Shaping a helical minibinder against a HicB-like antitoxin

A site that mixes greasy and charged groups poses two problems at once. The binder must cover nonpolar side chains and exposed strand backbone closely enough to exclude water, and it must offer partners to the acids and bases around them, or leave them wet. The target here is such a surface, on a bacterial HicB-like antitoxin domain-containing protein. All structures and binding outcomes below come from computation, and none has been measured.

Target sequence: MPTIDYRYTAIFEPLEGGGYQVIVPALPEIVTAGRSLEEAREMARDAIRCALEGMAKEKVPFPKDIPKKPRTEKLRVSLKAA

Starting binder, with 79 residues: MSVKERFRLAGTFLLTIQAIVDTLRALGLYDEAYEVLDGAEEIVDRIERNLPEWPHVVRFMNNFLRFLREQVRDDADNQ

Co-folded model of the target and the binder:
Amino acid sequence: MPTIDYRYTAIFEPLEGGGYQVIVPALPEIVTAGRSLEEAREMARDAIRCALEGMAKEKVPFPKDIPKKPRTEKLRVSLKAA
Amino acid sequence: MSVKERFRLAGTFLLTIQAIVDTLRALGLYDEAYEVLDGAEEIVDRIERNLPEWPHVVRFMNNFLRFLREQVRDDADNQ
């Protein structure tokens, strides 16, 4: 059986106490997480697979990935002293 | 009901359980957190039995509930 690879951007948000919660912008309905980065990767892969298999069974087209990676940056915010 | 809507409802359910469990963890109420997770798992079992078109969603939900249970266990072990 041939396999087809699909690629989706995943964002790993660190959790207090360790591990990551994972956001997949093209599949925002997915909620997934792991206690380590590697577990979070595998949990995200499985959740994406679950969603895509469900879509394939119902002949729903797969979403396209986002065109650009999300940007992260630190913002400096100044407040007037009380 | 579309497959995307089924995942959206499952995600809403899981986030609700997470919020309850996170609150109980912050309060140190680990037995209560386990009770919530036990109830959530029973609900997912009933979804699987009563909504046979949801098997991919059920696997997704059970995997997340396992993660939550592991978080509670880690917190309890650190007490």
């Amino acid at each position: 059986m041939p396999t087809i690879d699909y690629r989706y951007t995943a964002i790993f948000e660190p959790l207090e106490g360790g591990g990551y919660q994972v956001i997949v912008p093209a599949l925002p309905e997915i909620v997934t997480a792991g206690r380590s980065l590697e577990e979070a990767r595998e949990m995200a892969r499985d959740a994406i697979r679950c969603a895509l298999e469900g879509m394939a069974k119902e002949k729903v087209p797969f979403p396209k990935d986002i065109p650009k990676k999300p940007r992260t940056e630190k913002l400096r915010v100044s407040l007037k002293a009380a | 009901m579309s497959v995307k809507e089924r995942f959206r409802l499952a995600g809403t359910f899981l986030l609700t359980i997470q919020a309850i469990v996170d609150t109980l963890r912050a309060l140190g109420l680990y037995d209560e957190a386990y009770e919530v997770l036990d109830g959530a798992e029973e609900i997912v079992d009933r979804i699987e039995r009563n909504l046979p078109e949801w098997p991919h969603v059920v696997r997704f939900m059970n995997n997340f509930l396992r993660f939550l249970r592991e978080q509670v266990r880690d917190d309890a072990d650190n007490q």

The binder engages through its first and third helices. Binder F7, L15, F60, F64 and F67 cover a mostly nonpolar stretch around target V31, A33, A47 and C50, while binder R6, R59 and E70 form salt bridges. Each variant is made from the template, meaning the best design so far, and is compared with it. Substitutions always refer to the binder.

The first variant combines F7Y and L15F, and it ranks worse. In the template, binder F7 lies against target E29, C50 and A51, and binder L15 rests on target V31. The variant has no reliably predicted binding mode. Either the added hydroxyl or the new ring could crowd a close fit, but the pair cannot be separated.

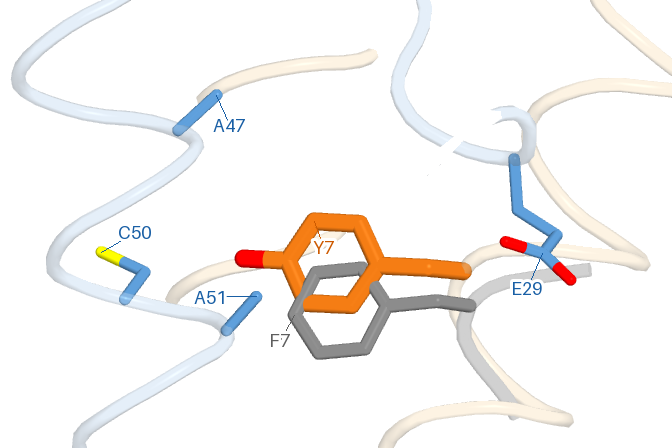
F7Y near target E29, A47, C50 and A51, with the old side chain gray, the new one orange and target residues blue. Here and below, any dashes link polar atoms that lie close in one sampled model; some don't hold up in repeat predictions, and the text doesn't count them.

With V3A and R59S, computed binding hardly moves. Alanine keeps the backbone hydrogen bond to target E58 and the contact with G54, but no longer reaches M55. Serine gives up the arginine's salt bridges to target D46 and E53 and its contact with C50. Those bridges seem dispensable, perhaps because water competes well for exposed charges. The template stays.

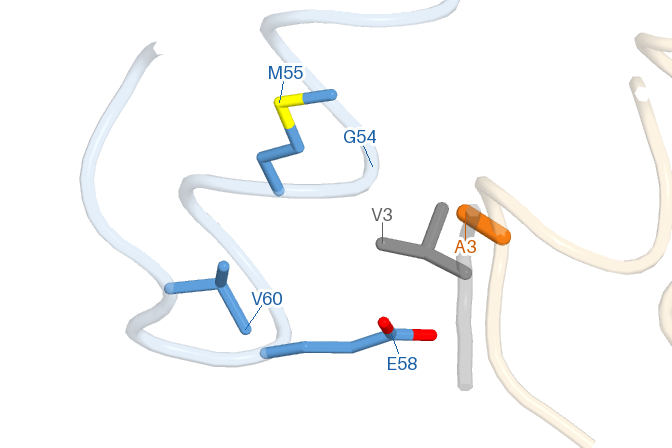
V3A beside target G54, M55, E58 and V60.

Pairing R59F with F67H is expected to hurt. Binder R59 had paired with target D46 and E53, and binder F67 had covered target L15, A33, G34 and R35. The variant cannot be placed with confidence, so there are no new contacts to read, and it is set aside.

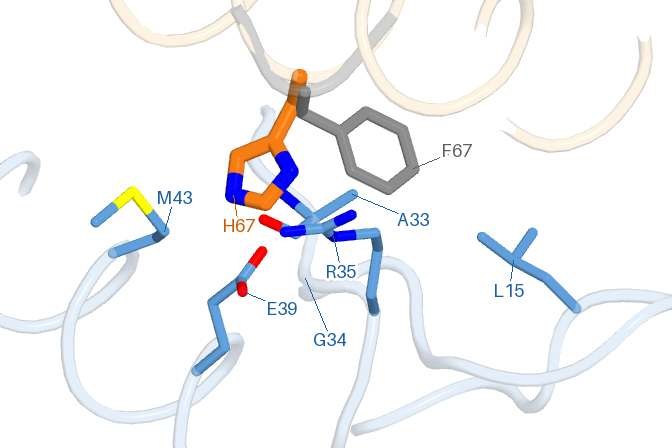
F67H with target L15, A33, G34, R35, E39 and M43.

F67H alone ranks level with the template and is not kept. Histidine stays on target G34 but trades the other contacts for M43 and E39, donating or accepting polar interactions as phenylalanine cannot and hydrogen bonding to E39. This points to R59F, or the combination, as the previous variant's problem. Since serine was tolerated at 59, a bulky nonpolar ring between two acids is a likelier cause than lost charge.

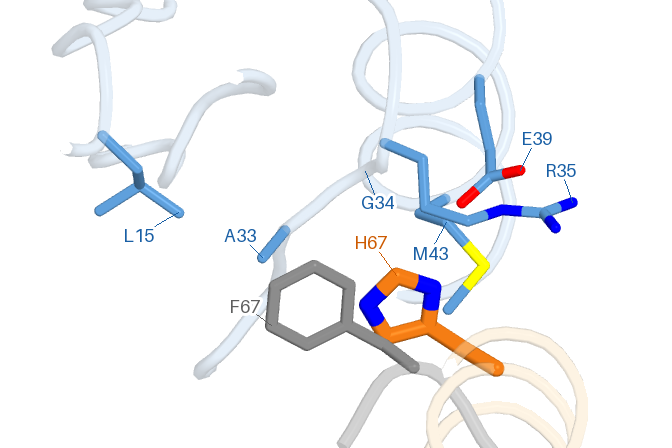
F67H as a single substitution, among target L15, A33, G34, R35, E39 and M43.

Computed binding goes down with F64K and F67R. The original rings cover the target from V31 to R35, and without them no dependable complex emerges. Burying charges on this stretch probably costs too much lost hydration, and an arginine at 67 may also repel target R35. Neither substitution is tested alone.

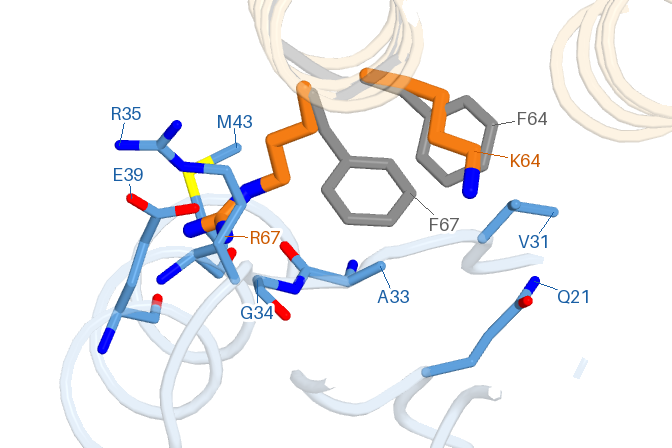
F67R and F64K laid onto the earlier design's pose, near target Q21, V31, A33, G34, R35, E39 and M43.

G11L together with L15P is inferior by the score. Binder G11 only grazes target E29 and V31, while binder L15 sits on V31, and the variant's position on the target is uncertain. Proline lacks the amide hydrogen that a helix needs, which makes it the natural suspect, though the new leucine may contribute.

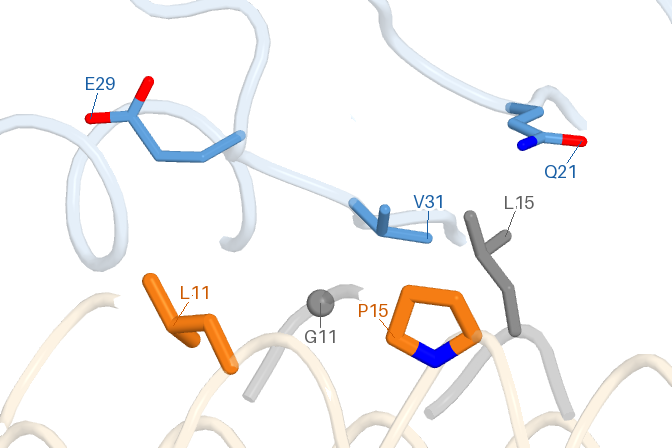
L15P and G11L near target Q21, E29 and V31.

G11W by itself ranks worse. The glycine leaves a little space over target E29 and V31, but the tryptophan variant finds no convincing fit. A rigid double ring is probably more than that space can hold.

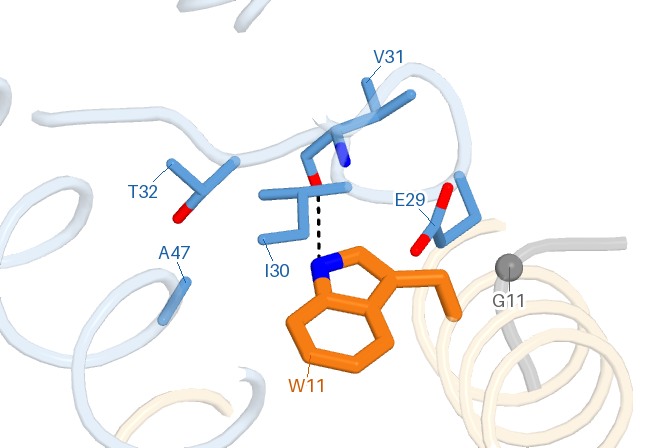
G11W with target E29, I30, V31, T32 and A47.

Q18Y plus E70Y is expected neither to help nor to hurt. Position 18 loses its hydrogen bond to target Q21. Tyrosine at 70 still leans on target R35, giving up the salt bridge but also removing an acid from beside target E39. These effects may offset each other, and the template is unchanged.

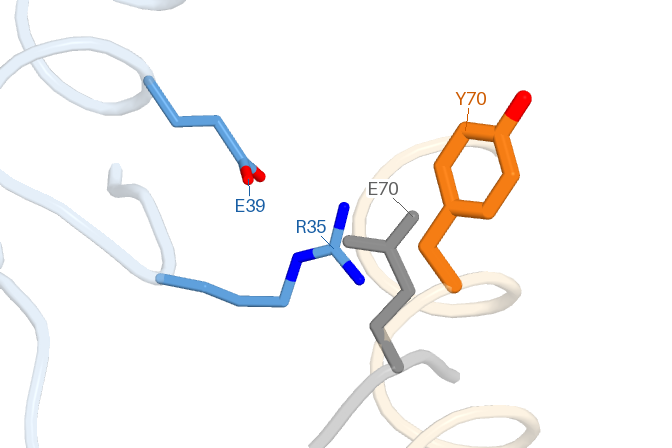
E70Y next to target R35 and E39.

The variant carrying F7R, E70D and R73D is inferior by the score, and its binding mode is unresolved. It shortens the acid that pairs with target R35 and replaces a nearby positive charge with a negative one, which looks harmless in principle. F7R, however, puts a charge where a ring covered target C50 and A51. That is the most plausible cause, although it is not isolated.

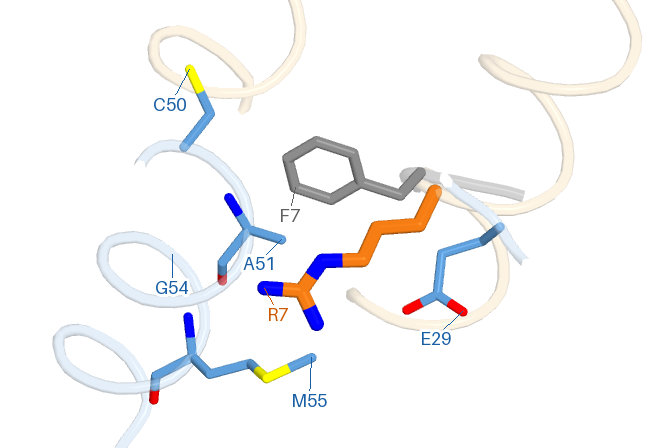
F7R laid onto the earlier design's pose, near target E29, C50, A51, G54 and M55.

P55K with Q71R ranks better. Binder Q71 only brushed target L15, whereas the longer arginine lies against it and hydrogen bonds to the backbone of target E16. Position 55 makes no lasting contact as either residue, though replacing proline could alter the helix. Elsewhere, binder L14 gains target V31 and binder V3 settles against target E58. The two substitutions share the credit, and both enter the template.

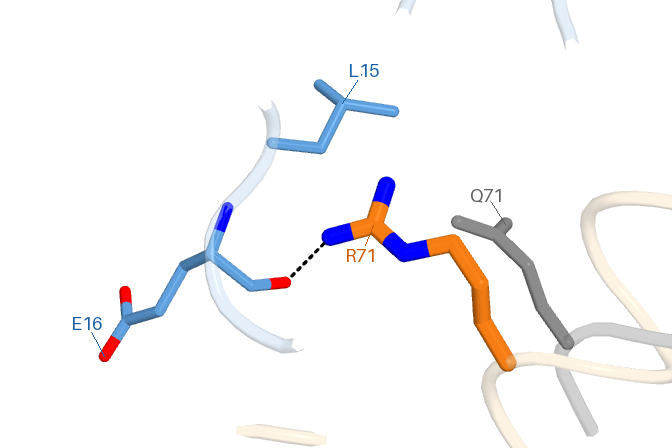
Q71R beside target L15 and E16.

L15W is expected to hurt. The leucine rests on target V31, and with tryptophan there the prediction no longer settles on a complex. This single substitution suggests that position 15 has little room for a large ring, in keeping with the earlier variant containing L15F.

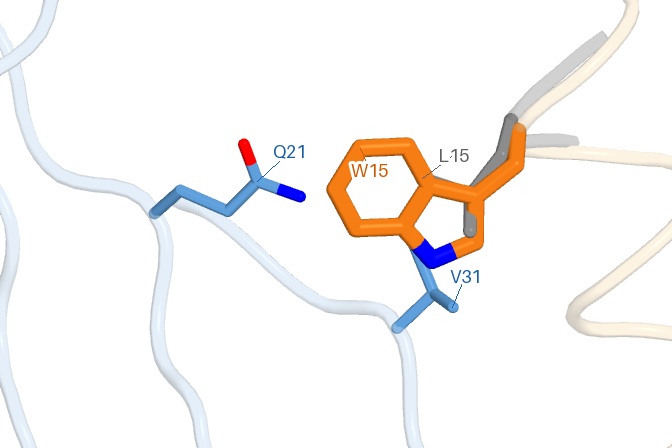
L15W near target Q21 and V31.

V57A leaves computed binding about where it was. Neither side chain holds a contact with the target. Binder H56 shifts from target C50 toward E53 and G54, and binder L14 slips off target V31, with no evident net effect. Valine stays.

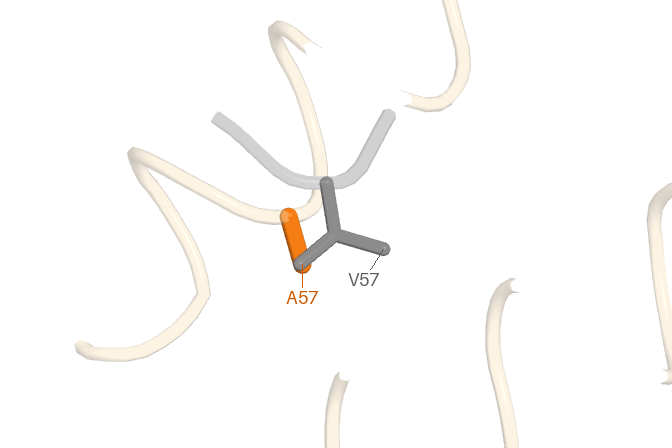
V57A, with no target residue close enough to be drawn.

With F60M, computed binding goes up by a large margin. In the current template, the phenylalanine contacts target A47, having lost the I30 and V31 contacts it made in the starting design. Methionine leaves A47 and lies against I30 and V31, while binder H56 regains target E53 and G54. A flexible, unbranched nonpolar chain probably follows this surface better than a flat ring does. The substitution stands alone, so the gain is its own, and it joins the template.

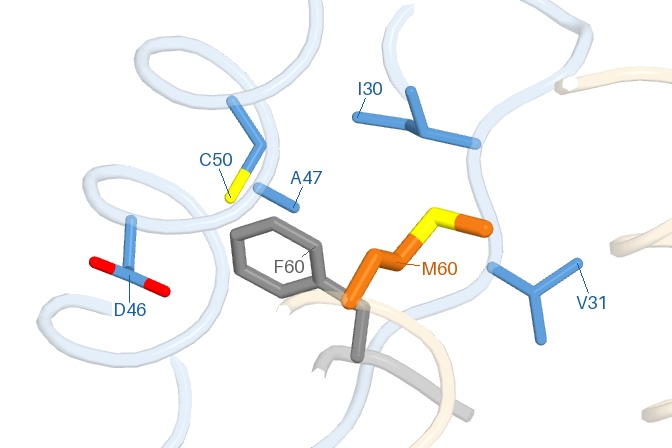
F60M among target I30, V31, D46, A47 and C50.

V3L and G11K together rank about even with the template. Leucine keeps target G54 and M55 but loses the backbone hydrogen bond to E58. Lysine runs along target E29 and V31 and hydrogen bonds to the backbone of P28, so position 11 can take a slender side chain. Binder L14 and L15 both lose target V31, however, which may cancel the benefit. Neither substitution is adopted.

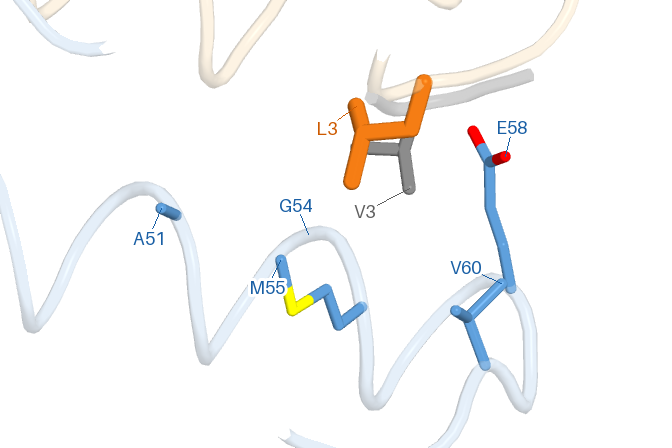
V3L with target A51, G54, M55, E58 and V60.

E70D makes no real difference to the ranking, so glutamate remains. The shorter aspartate still touches target R35, but it has neither the salt bridge nor the close approach to target E39. This result also makes E70D an unlikely cause of the drop in the variant containing F7R.

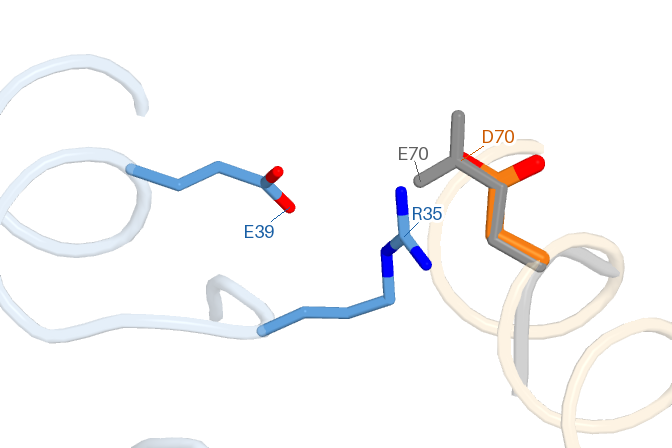
E70D beside target R35 and E39.

The combination of T12I, A19S and L29R is superior by the score and becomes the template. None of these positions touches the target steadily, before or after, and the only gain is binder V3 resting on target E58 again. The contacts do not explain the result. An effect on the binder's own fold is possible, but no single substitution can be credited.

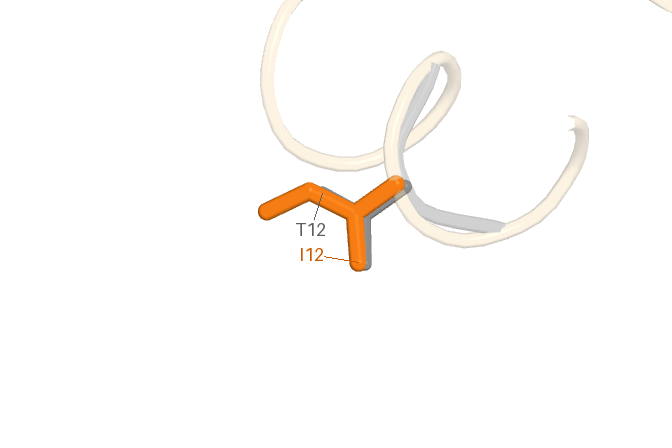
T12I, with no target residue near enough to be shown.

For G11H, Q18W and E70Q, computed binding holds steady. Histidine fits against target E29 and V31, tryptophan exchanges the hydrogen bond to target Q21 for packing on L15 and Q21, and glutamine hydrogen bonds to target R35 in place of the salt bridge. Meanwhile binder M60 loses target V31 and binder R71 loses target L15. The new contacts seem to displace existing ones, and the template stays.

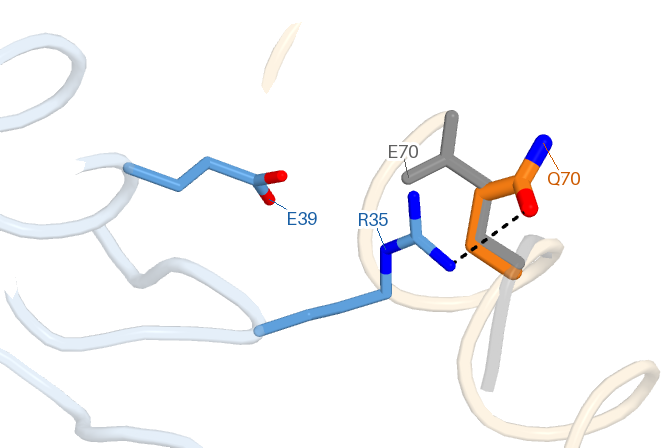
E70Q next to target R35 and E39.

V3L alone is on a par with the template by the score. Leucine again covers target G54 and M55 while giving up E58, and binder F7 again moves from target C50 to I30. With alanine also tolerated earlier, position 3 appears forgiving about size. Valine is retained.

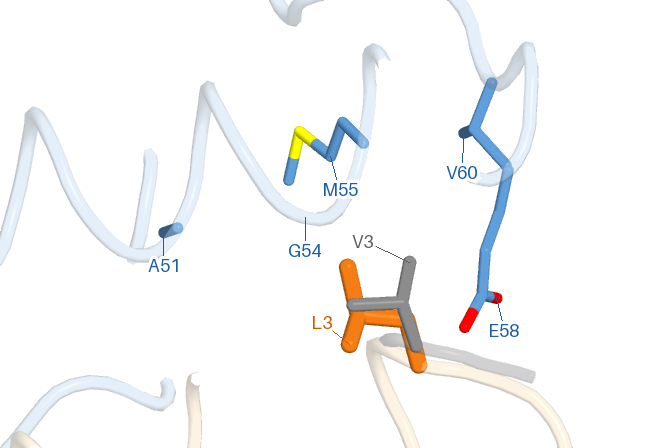
V3L as a single substitution, near target A51, G54, M55, E58 and V60.

The best design overall carries T12I, A19S, L29R, P55K, F60M and Q71R. It ranks far better than the start, and its interface is predicted with confidence.

Final sequence: MSVKERFRLAGIFLLTIQSIVDTLRALGRYDEAYEVLDGAEEIVDRIERNLPEWKHVVRMMNNFLRFLRERVRDDADNQ

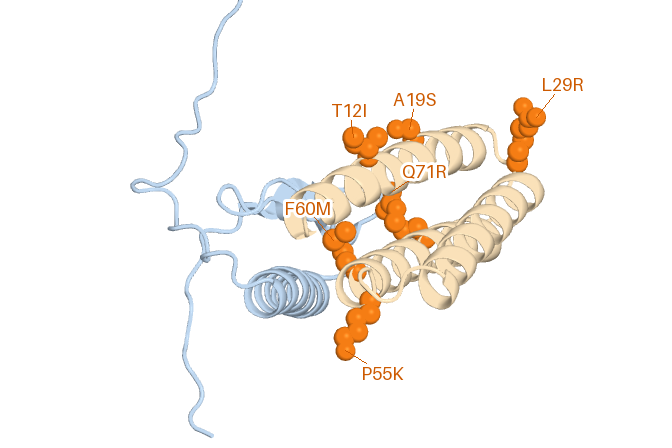
The whole final complex, with the target pale blue, the binder pale orange and the side chains that differ from the start as orange spheres.

The predictions favor a nonpolar center that fits this target closely. Binder position 60 does best with flexible methionine against target I30 and V31, the clearest single gain. Leucines at binder 14 and 15 also cover target V31, and phenylalanines at binder 7, 64 and 67 cover target C50 and A51, V31 to A33, and A33 to R35, respectively. Histidine is an acceptable alternative at 67. At the edge, the favored design has arginine at binder 71 reaching the backbone of target E16, though that gain came together with P55K.

The rim is predicted to be more permissive. Binder positions 3, 18 and 70 accept varied side chains, and the salt bridges from binder 59 and 70 can be lost at little apparent cost. The predictions argue against tryptophan at binder 11 or 15. Less firmly, because these came in combinations, they argue against charges at 7, 64 or 67, tyrosine at 7, proline or phenylalanine at 15, and phenylalanine at 59.